The target is the DUF4365 domain-containing protein from Fructilactobacillus cliffordii.

Target sequence: MTKTNDTRDLERRLWNYTHSGVGHAYGCFEVTIGVSVYNSKRQIVDFLSYYKNDFRAYEIKVTLADLNSKNSLSLVGDFNYLVLTKELWDKIEKMKQKPEALFYAGVMIPKDDDTLQCVRKSGHPTVTFGKKALLMESMVRSMDRELNKTYREKMYDEI

Starting minibinder: MDEKEEKKEERKKAIDEQMKPANKIFDEAMSLISELMLMAKENNDEEALKIAERLKKWIQKRMEKVMKYLKEAMEKLS

Predicted starting complex, target first:
Amino acid sequence: MTKTNDTRDLERRLWNYTHSGVGHAYGCFEVTIGVSVYNSKRQIVDFLSYYKNDFRAYEIKVTLADLNSKNSLSLVGDFNYLVLTKELWDKIEKMKQKPEALFYAGVMIPKDDDTLQCVRKSGHPTVTFGKKALLMESMVRSMDRELNKTYREKMYDEI
Amino acid sequence: MDEKEEKKEERKKAIDEQMKPANKIFDEAMSLISELMLMAKENNDEEALKIAERLKKWIQKRMEKVMKYLKEAMEKLS
């Protein structure tokens, strides 16, 4: 499936947000969390960051249908956010009955600069140390995938 | 500098540019592994420490392959 321009814009803003001040240097797109005693089913987190013992999970949604889909949220982090377009958020604010996801996650939307702003605070669920170790391992494995991808692509493009 | 030397220098510069993102990813991964080791020690969790040691070896091995590739590419420029 091809990413939309809105999705690409939100990903870029998320990267800038997590690496410019409030976030930190540790962040990965498309982090796979495997099945274990700490995670009952395989999940792919759109973006996962780590800062001072806190994991933040981010799920990008650009349509209401995607937001309402089954398994729309990973909820693996110490804090969990939806990353929405301003258009989608404005639509949601006008709804009489809010999407179920808002009961579990905070909300980030585009800011005037090339980053994001928080318009709804996340809850702070308990994340056990065993779960945090799994998340850390999952991020490192994602970073290994990026190292391998860079190496393989350049190797095949070399003439 | 003749045309052959200009192409070689351009290739070397491109290889050097590839090194920066790889070094950044490696440094981030090693920093996360160090955080995991610290957390494991604080929690007296021997299994988490074993996981961290395995990840460290894995990332170091991956980076060695990246470095070998770049070294071989640099030698072709010679």

All structures and binding changes here come from computation, not from the lab.

Will A29L and K65I let the binder engage the target more strongly?

Prediction: No, far less strongly. In the starting design, binder A29 rests against the target's M143, while K65 only grazes target Y151. The mutant has no reliable modelled placement. Leucine may crowd a spot suited to alanine, but the two mutations cannot be separated.

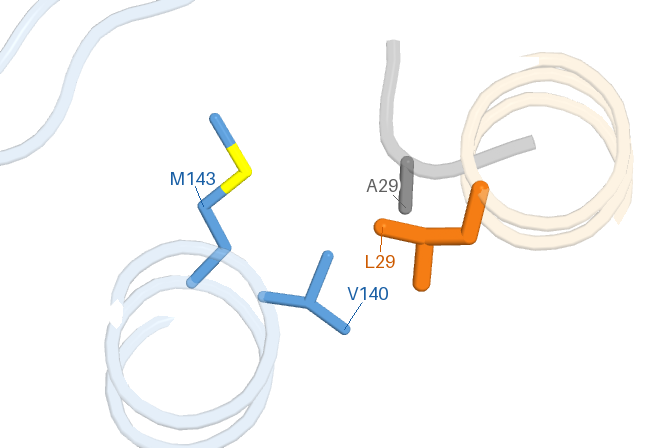
A29L near target V140 and M143, with the old side chain gray, the new one orange and target residues blue. Only one of the repeated predictions is pictured each time, with dashes for its possible hydrogen bonds; the text goes by what most predictions agree on, which may be fewer bonds.

How does the E28N, V66Y mutant stack up against the incumbent, still the starting design?

Prediction: Behind it. On the binder's first helix, N28 keeps glutamate's contact with target M143 and adds Y26. On the second, Y66 keeps target Y151 and adds M155, while binder A73 reaches target I159. These added contacts do not explain the decline.

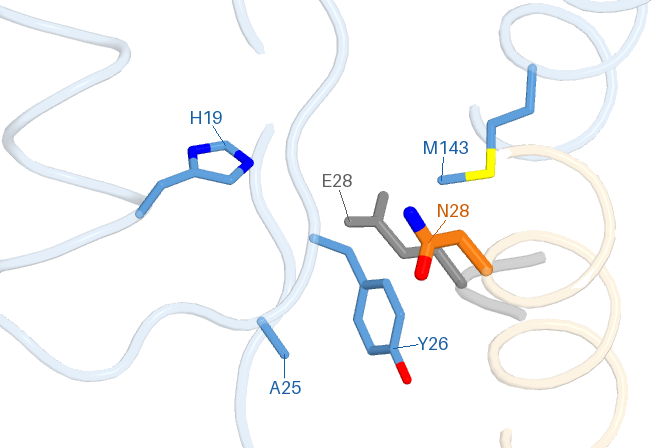
E28N with target H19, A25, Y26 and M143.

Would the S31H mutant bind better or worse than the incumbent?

Prediction: Neither; about the same. Histidine lies against target Y26 just as serine does, and binder L70 picks up target M155. The position seems to have room for a ring without profiting from it. S31 stays.

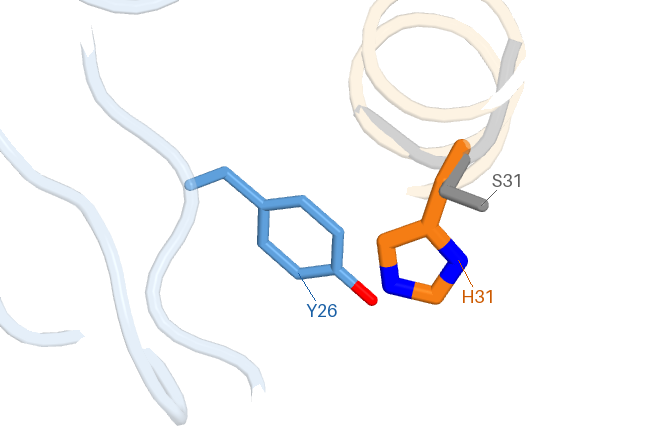
S31H beside target Y26.

How would A22S and L32I change the binder's engagement with the target?

Prediction: They strengthen it, and this mutant becomes the incumbent. Binder L32 sits in a hydrophobic patch of target Y26, Y50, M136, M139, V140 and M143, and isoleucine keeps all but Y50. S22, like the alanine, skims target L147, and now T150 too. Binder E28 gains a hydrogen bond to the target's G27 backbone and M39 reaches target M136, though a few interactions lapse, including binder W58's hydrogen bond to target D144. Isoleucine's branching may seat the helix better, but neither mutation is tested alone.

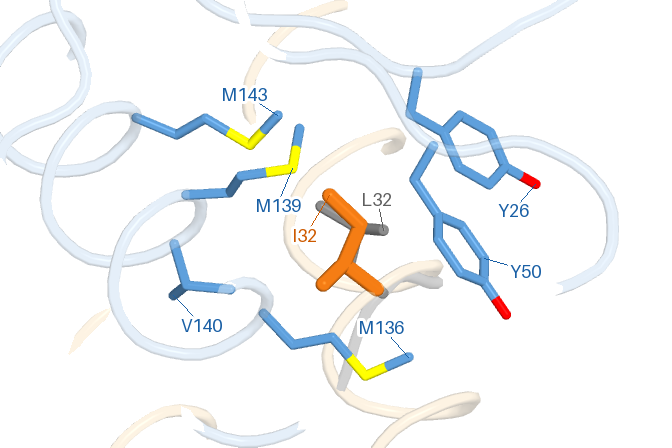
L32I among target Y26, Y50, M136, M139, V140 and M143.

Will R62G let the binder hold the target more tightly?

Prediction: No, far less tightly. From the second helix, binder R62 forms a salt bridge with target D144, hydrogen-bonds to N148 and leans on L147. With glycine, no dependable complex emerges. Losing that charged anchor is the likely cause, and glycine may also loosen the helix.

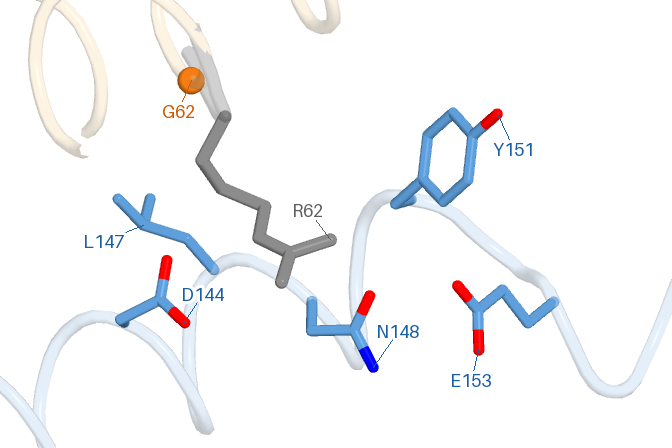
R62G, laid onto the earlier pose, with target D144, L147, N148, Y151 and E153.

How does the I59K mutant compare with the incumbent on binding?

Prediction: Far behind it. Binder I59 nestles against target D144 and L147, whereas the lysine mutant finds no convincing position. A positive charge near D144 might look attractive, but this site probably needs a compact hydrophobic side chain.

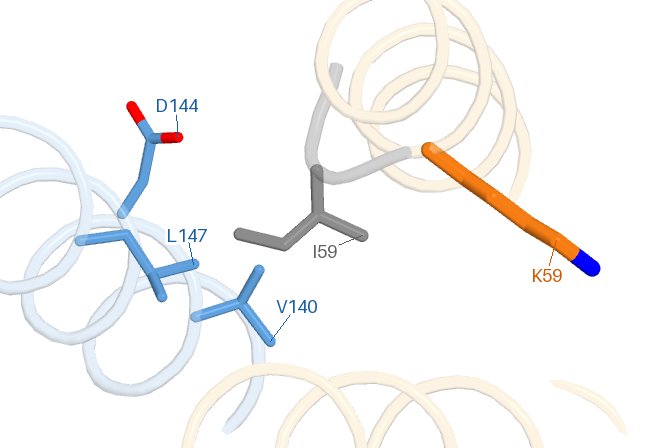
I59K with target V140, D144 and L147.

Would a mutant with A29F, I59T and Y69E bind better or worse than the incumbent?

Prediction: Much worse. The original residues meet target M143 (from A29), D144 and L147 (from I59), and M155 (from Y69). The mutant cannot be placed with confidence. Added bulk at 29 or added polarity at 59 would fit the earlier results, but the blame cannot be divided.

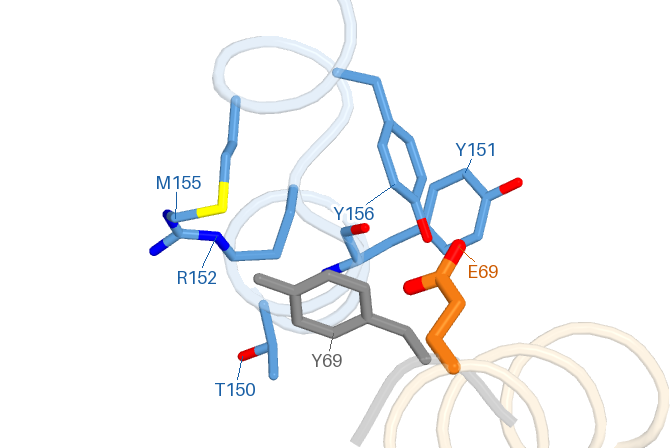
Y69E, laid onto the earlier pose, near target T150, Y151, R152, M155 and Y156.

How would L36V change the binder's grip on the target?

Prediction: It weakens it sharply. Binder L36, on the first helix, fits against target A133 and M136, and with valine the complex becomes uncertain. Valine is hydrophobic too, but shorter and less suited to helices, so it may leave a gap.

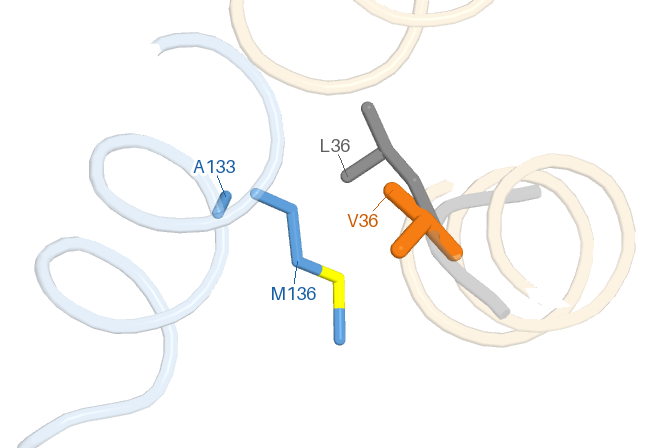
L36V, laid onto the earlier pose, with target A133 and M136.

Will P21Y let the binder engage the target more strongly?

Prediction: Yes, more strongly, so Y21 joins the incumbent. Binder P21 makes no lasting contact, whereas tyrosine lies against target E146 and hydrogen-bonds to it. Binder Q18 also reaches target T150. The new bond plausibly extends the interface, and removing proline may steady the first helix.

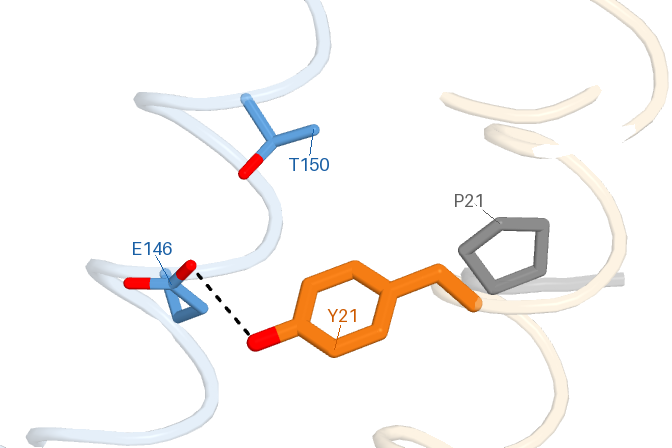
P21Y with target E146 and T150.

How does the N43V, A48G, Y69S mutant stack up against the incumbent?

Prediction: Far behind it. At one end of the interface, binder N43 contacts target F129 and A48 brushes it. At the other, binder Y69 covers target Y151 and M155. No trustworthy arrangement emerges for the mutant. Glycine could destabilize the second helix, but no single cause is isolated.

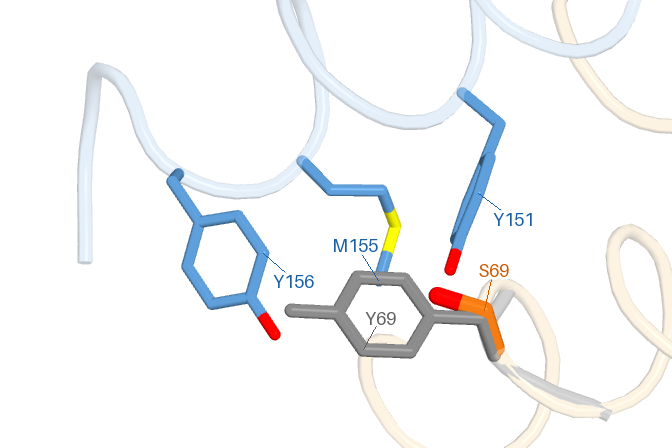
Y69S, laid onto the earlier pose, near target Y151, M155 and Y156.

Would the I59T, Y69G mutant bind better or worse than the incumbent?

Prediction: Much worse. Binder T59 gives up isoleucine's contacts with target D144 and L147 and only grazes V140. G69 hardly reaches target Y151 and M155, which tyrosine covers. New contacts appear elsewhere, but hydrogen bonds from binder Y21 to target E146 and binder E28 to target H19 disappear. Either mutation could be unsettling the fit.

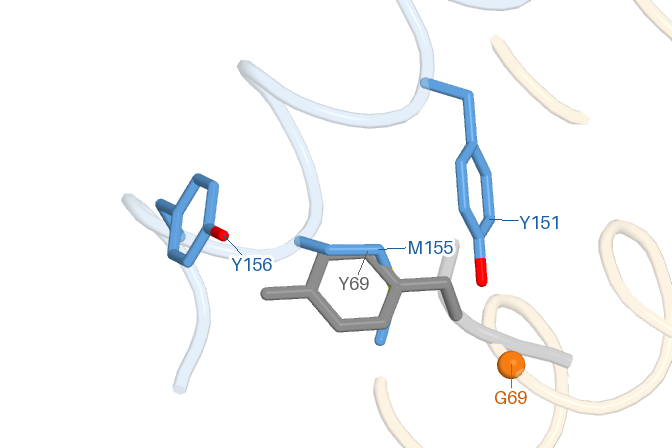
Y69G with target Y151, M155 and Y156.

How would K24M, E35D and L70F change engagement with the target?

Prediction: They strengthen it, and all three are carried forward. Binder M24 meets target W15 as lysine does, but without a charge. The shorter D35 lets go of target M136 and hydrogen-bonds to Y50, which binder I32 also regains. F70 reaches target T150, where leucine has no consistent partner. Any of these could account for the gain.

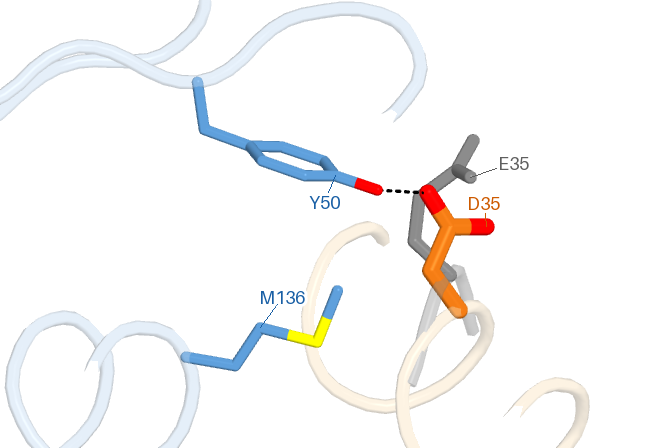
E35D with target Y50 and M136.

Will F70Y let the binder hold the target more tightly?

Prediction: No, about as tightly. Either ring rests on target T150, and binder Q18 loses its own contact there. The added hydroxyl makes no hydrogen bond to the target and seems to offer little, so F70 stays.

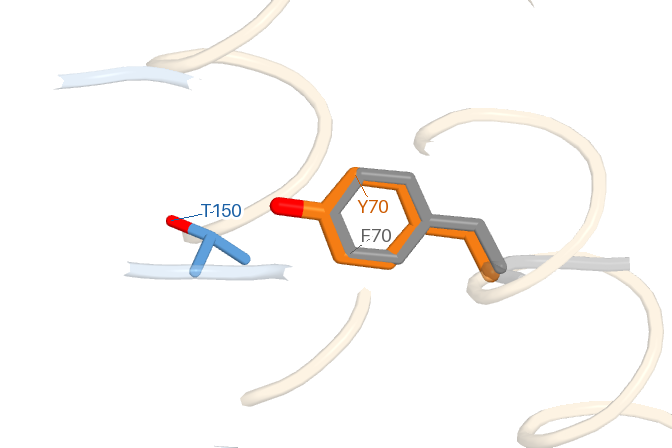
F70Y beside target T150.

How does the N43E, Y69G, F70Y mutant compare with the incumbent?

Prediction: Roughly level, so the incumbent stands. Binder E43 keeps asparagine's contact with target F129, and the ring at 70 moves from target T150 to M155. Binder Y69 now only skims target T150 and K154, and glycine likewise skims Y151. Tyrosine thus looks dispensable here. That casts suspicion on I59T in the earlier I59T, Y69G mutant, although Y69 makes closer contact in the incumbent of that comparison.

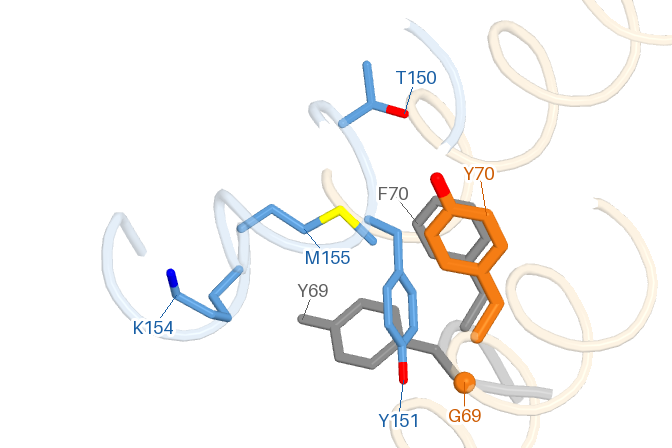
Y69G and F70Y with target T150, Y151, K154 and M155.

Would the A29F mutant bind better or worse than the incumbent?

Prediction: Much worse. Binder A29 tucks against target M143, and phenylalanine alone is enough to leave the complex unresolved. The helix probably passes too close to the target for a large side chain, which also fits the earlier mutants carrying A29L or A29F.

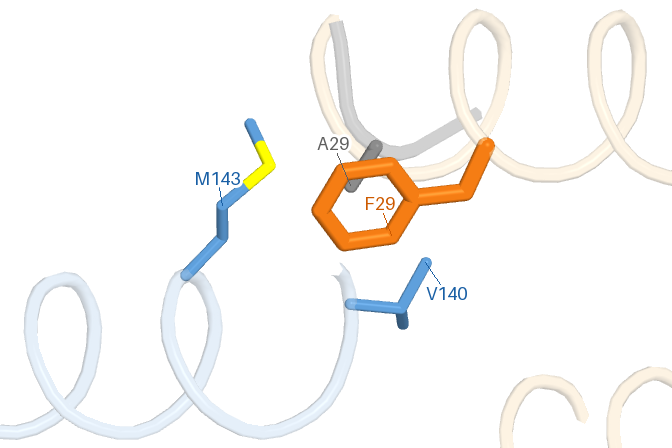
A29F with target V140 and M143.

How would L36F, L55V and R62E change the binder's grip?

Prediction: They weaken it greatly. Binder L36 meets target A133 and M136, L55 meets target E137 and V140, and R62 pairs with target D144. The mutant settles into no credible placement. Glutamate would be expected to repel D144, and both leucine replacements may fit poorly, but their shares are unknown.

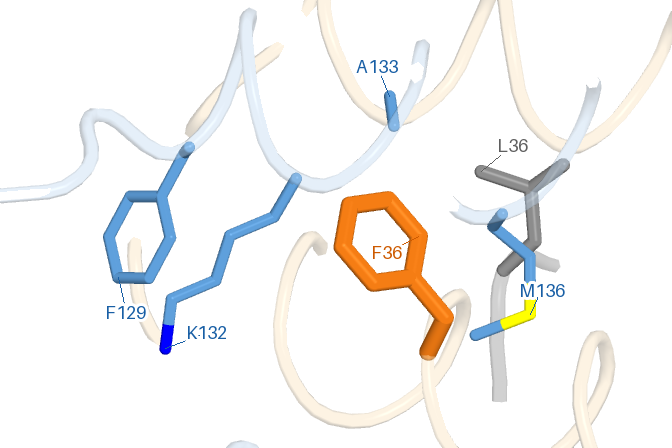
L36F with target F129, K132, A133 and M136.

Will E28D and I33N let the binder engage the target more strongly?

Prediction: No, far less strongly. Binder E28 hydrogen-bonds to target H19 and the G27 backbone and touches Y26 and M143. The shorter aspartate keeps only Y26, now with a hydrogen bond. N33 loses isoleucine's contact with target V140, and binder I59 slips off target L147. Shorter reach and lost hydrophobic packing may both contribute.

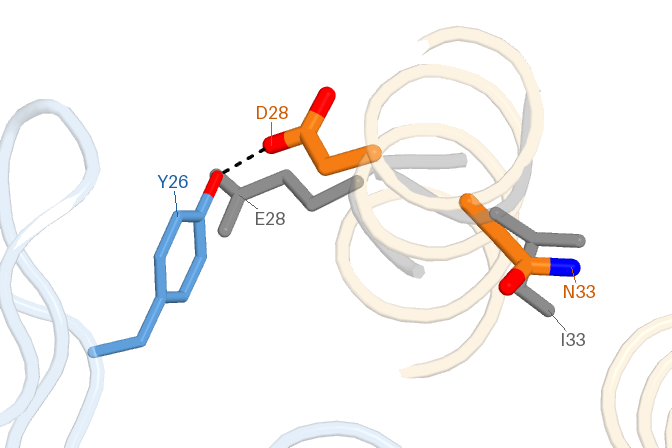
E28D and I33N near target Y26, with the old binder laid onto the new pose.

The best design carries P21Y, A22S, K24M, L32I, E35D and L70F. It is predicted to bind far better than the start, with a confidently modelled interface.

Final sequence: MDEKEEKKEERKKAIDEQMKYSNMIFDEAMSIISDLMLMAKENNDEEALKIAERLKKWIQKRMEKVMKYFKEAMEKLS

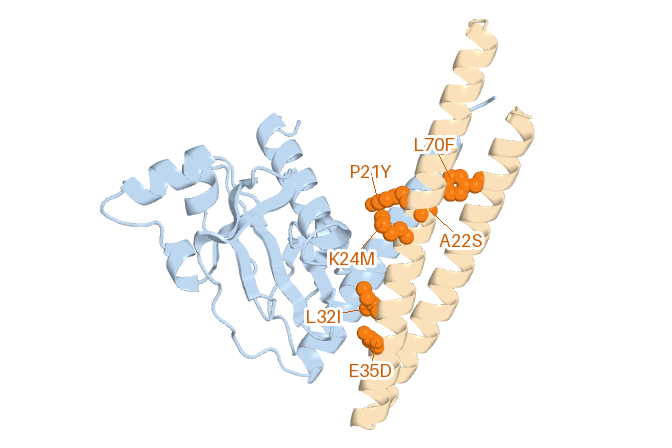
The final complex, target pale blue and binder pale orange, with side chains that differ from the start as orange spheres.

Against this target, the predictions favor a closely fitted hydrophobic core. Binder I32, I33 and L36 cover the patch around target M136, V140 and M143, while I59 meets target L147. Position 29 appears to need a small side chain, 36 the reach of leucine, and 59 a nonpolar one.

Around that core, they favor well-placed polar partners: binder R62 for target D144 and N148, and Y21 for target E146. The best design also uses binder E28 for target H19 and G27, D35 for target Y50, and a ring at 70 against target T150, though the evidence for these comes from combined mutations. Binder positions 31, 43 and 69 tolerate some change.

The predictions argue against bulk at 29, valine at 36, charge or polarity at 59, and giving up the arginine at 62.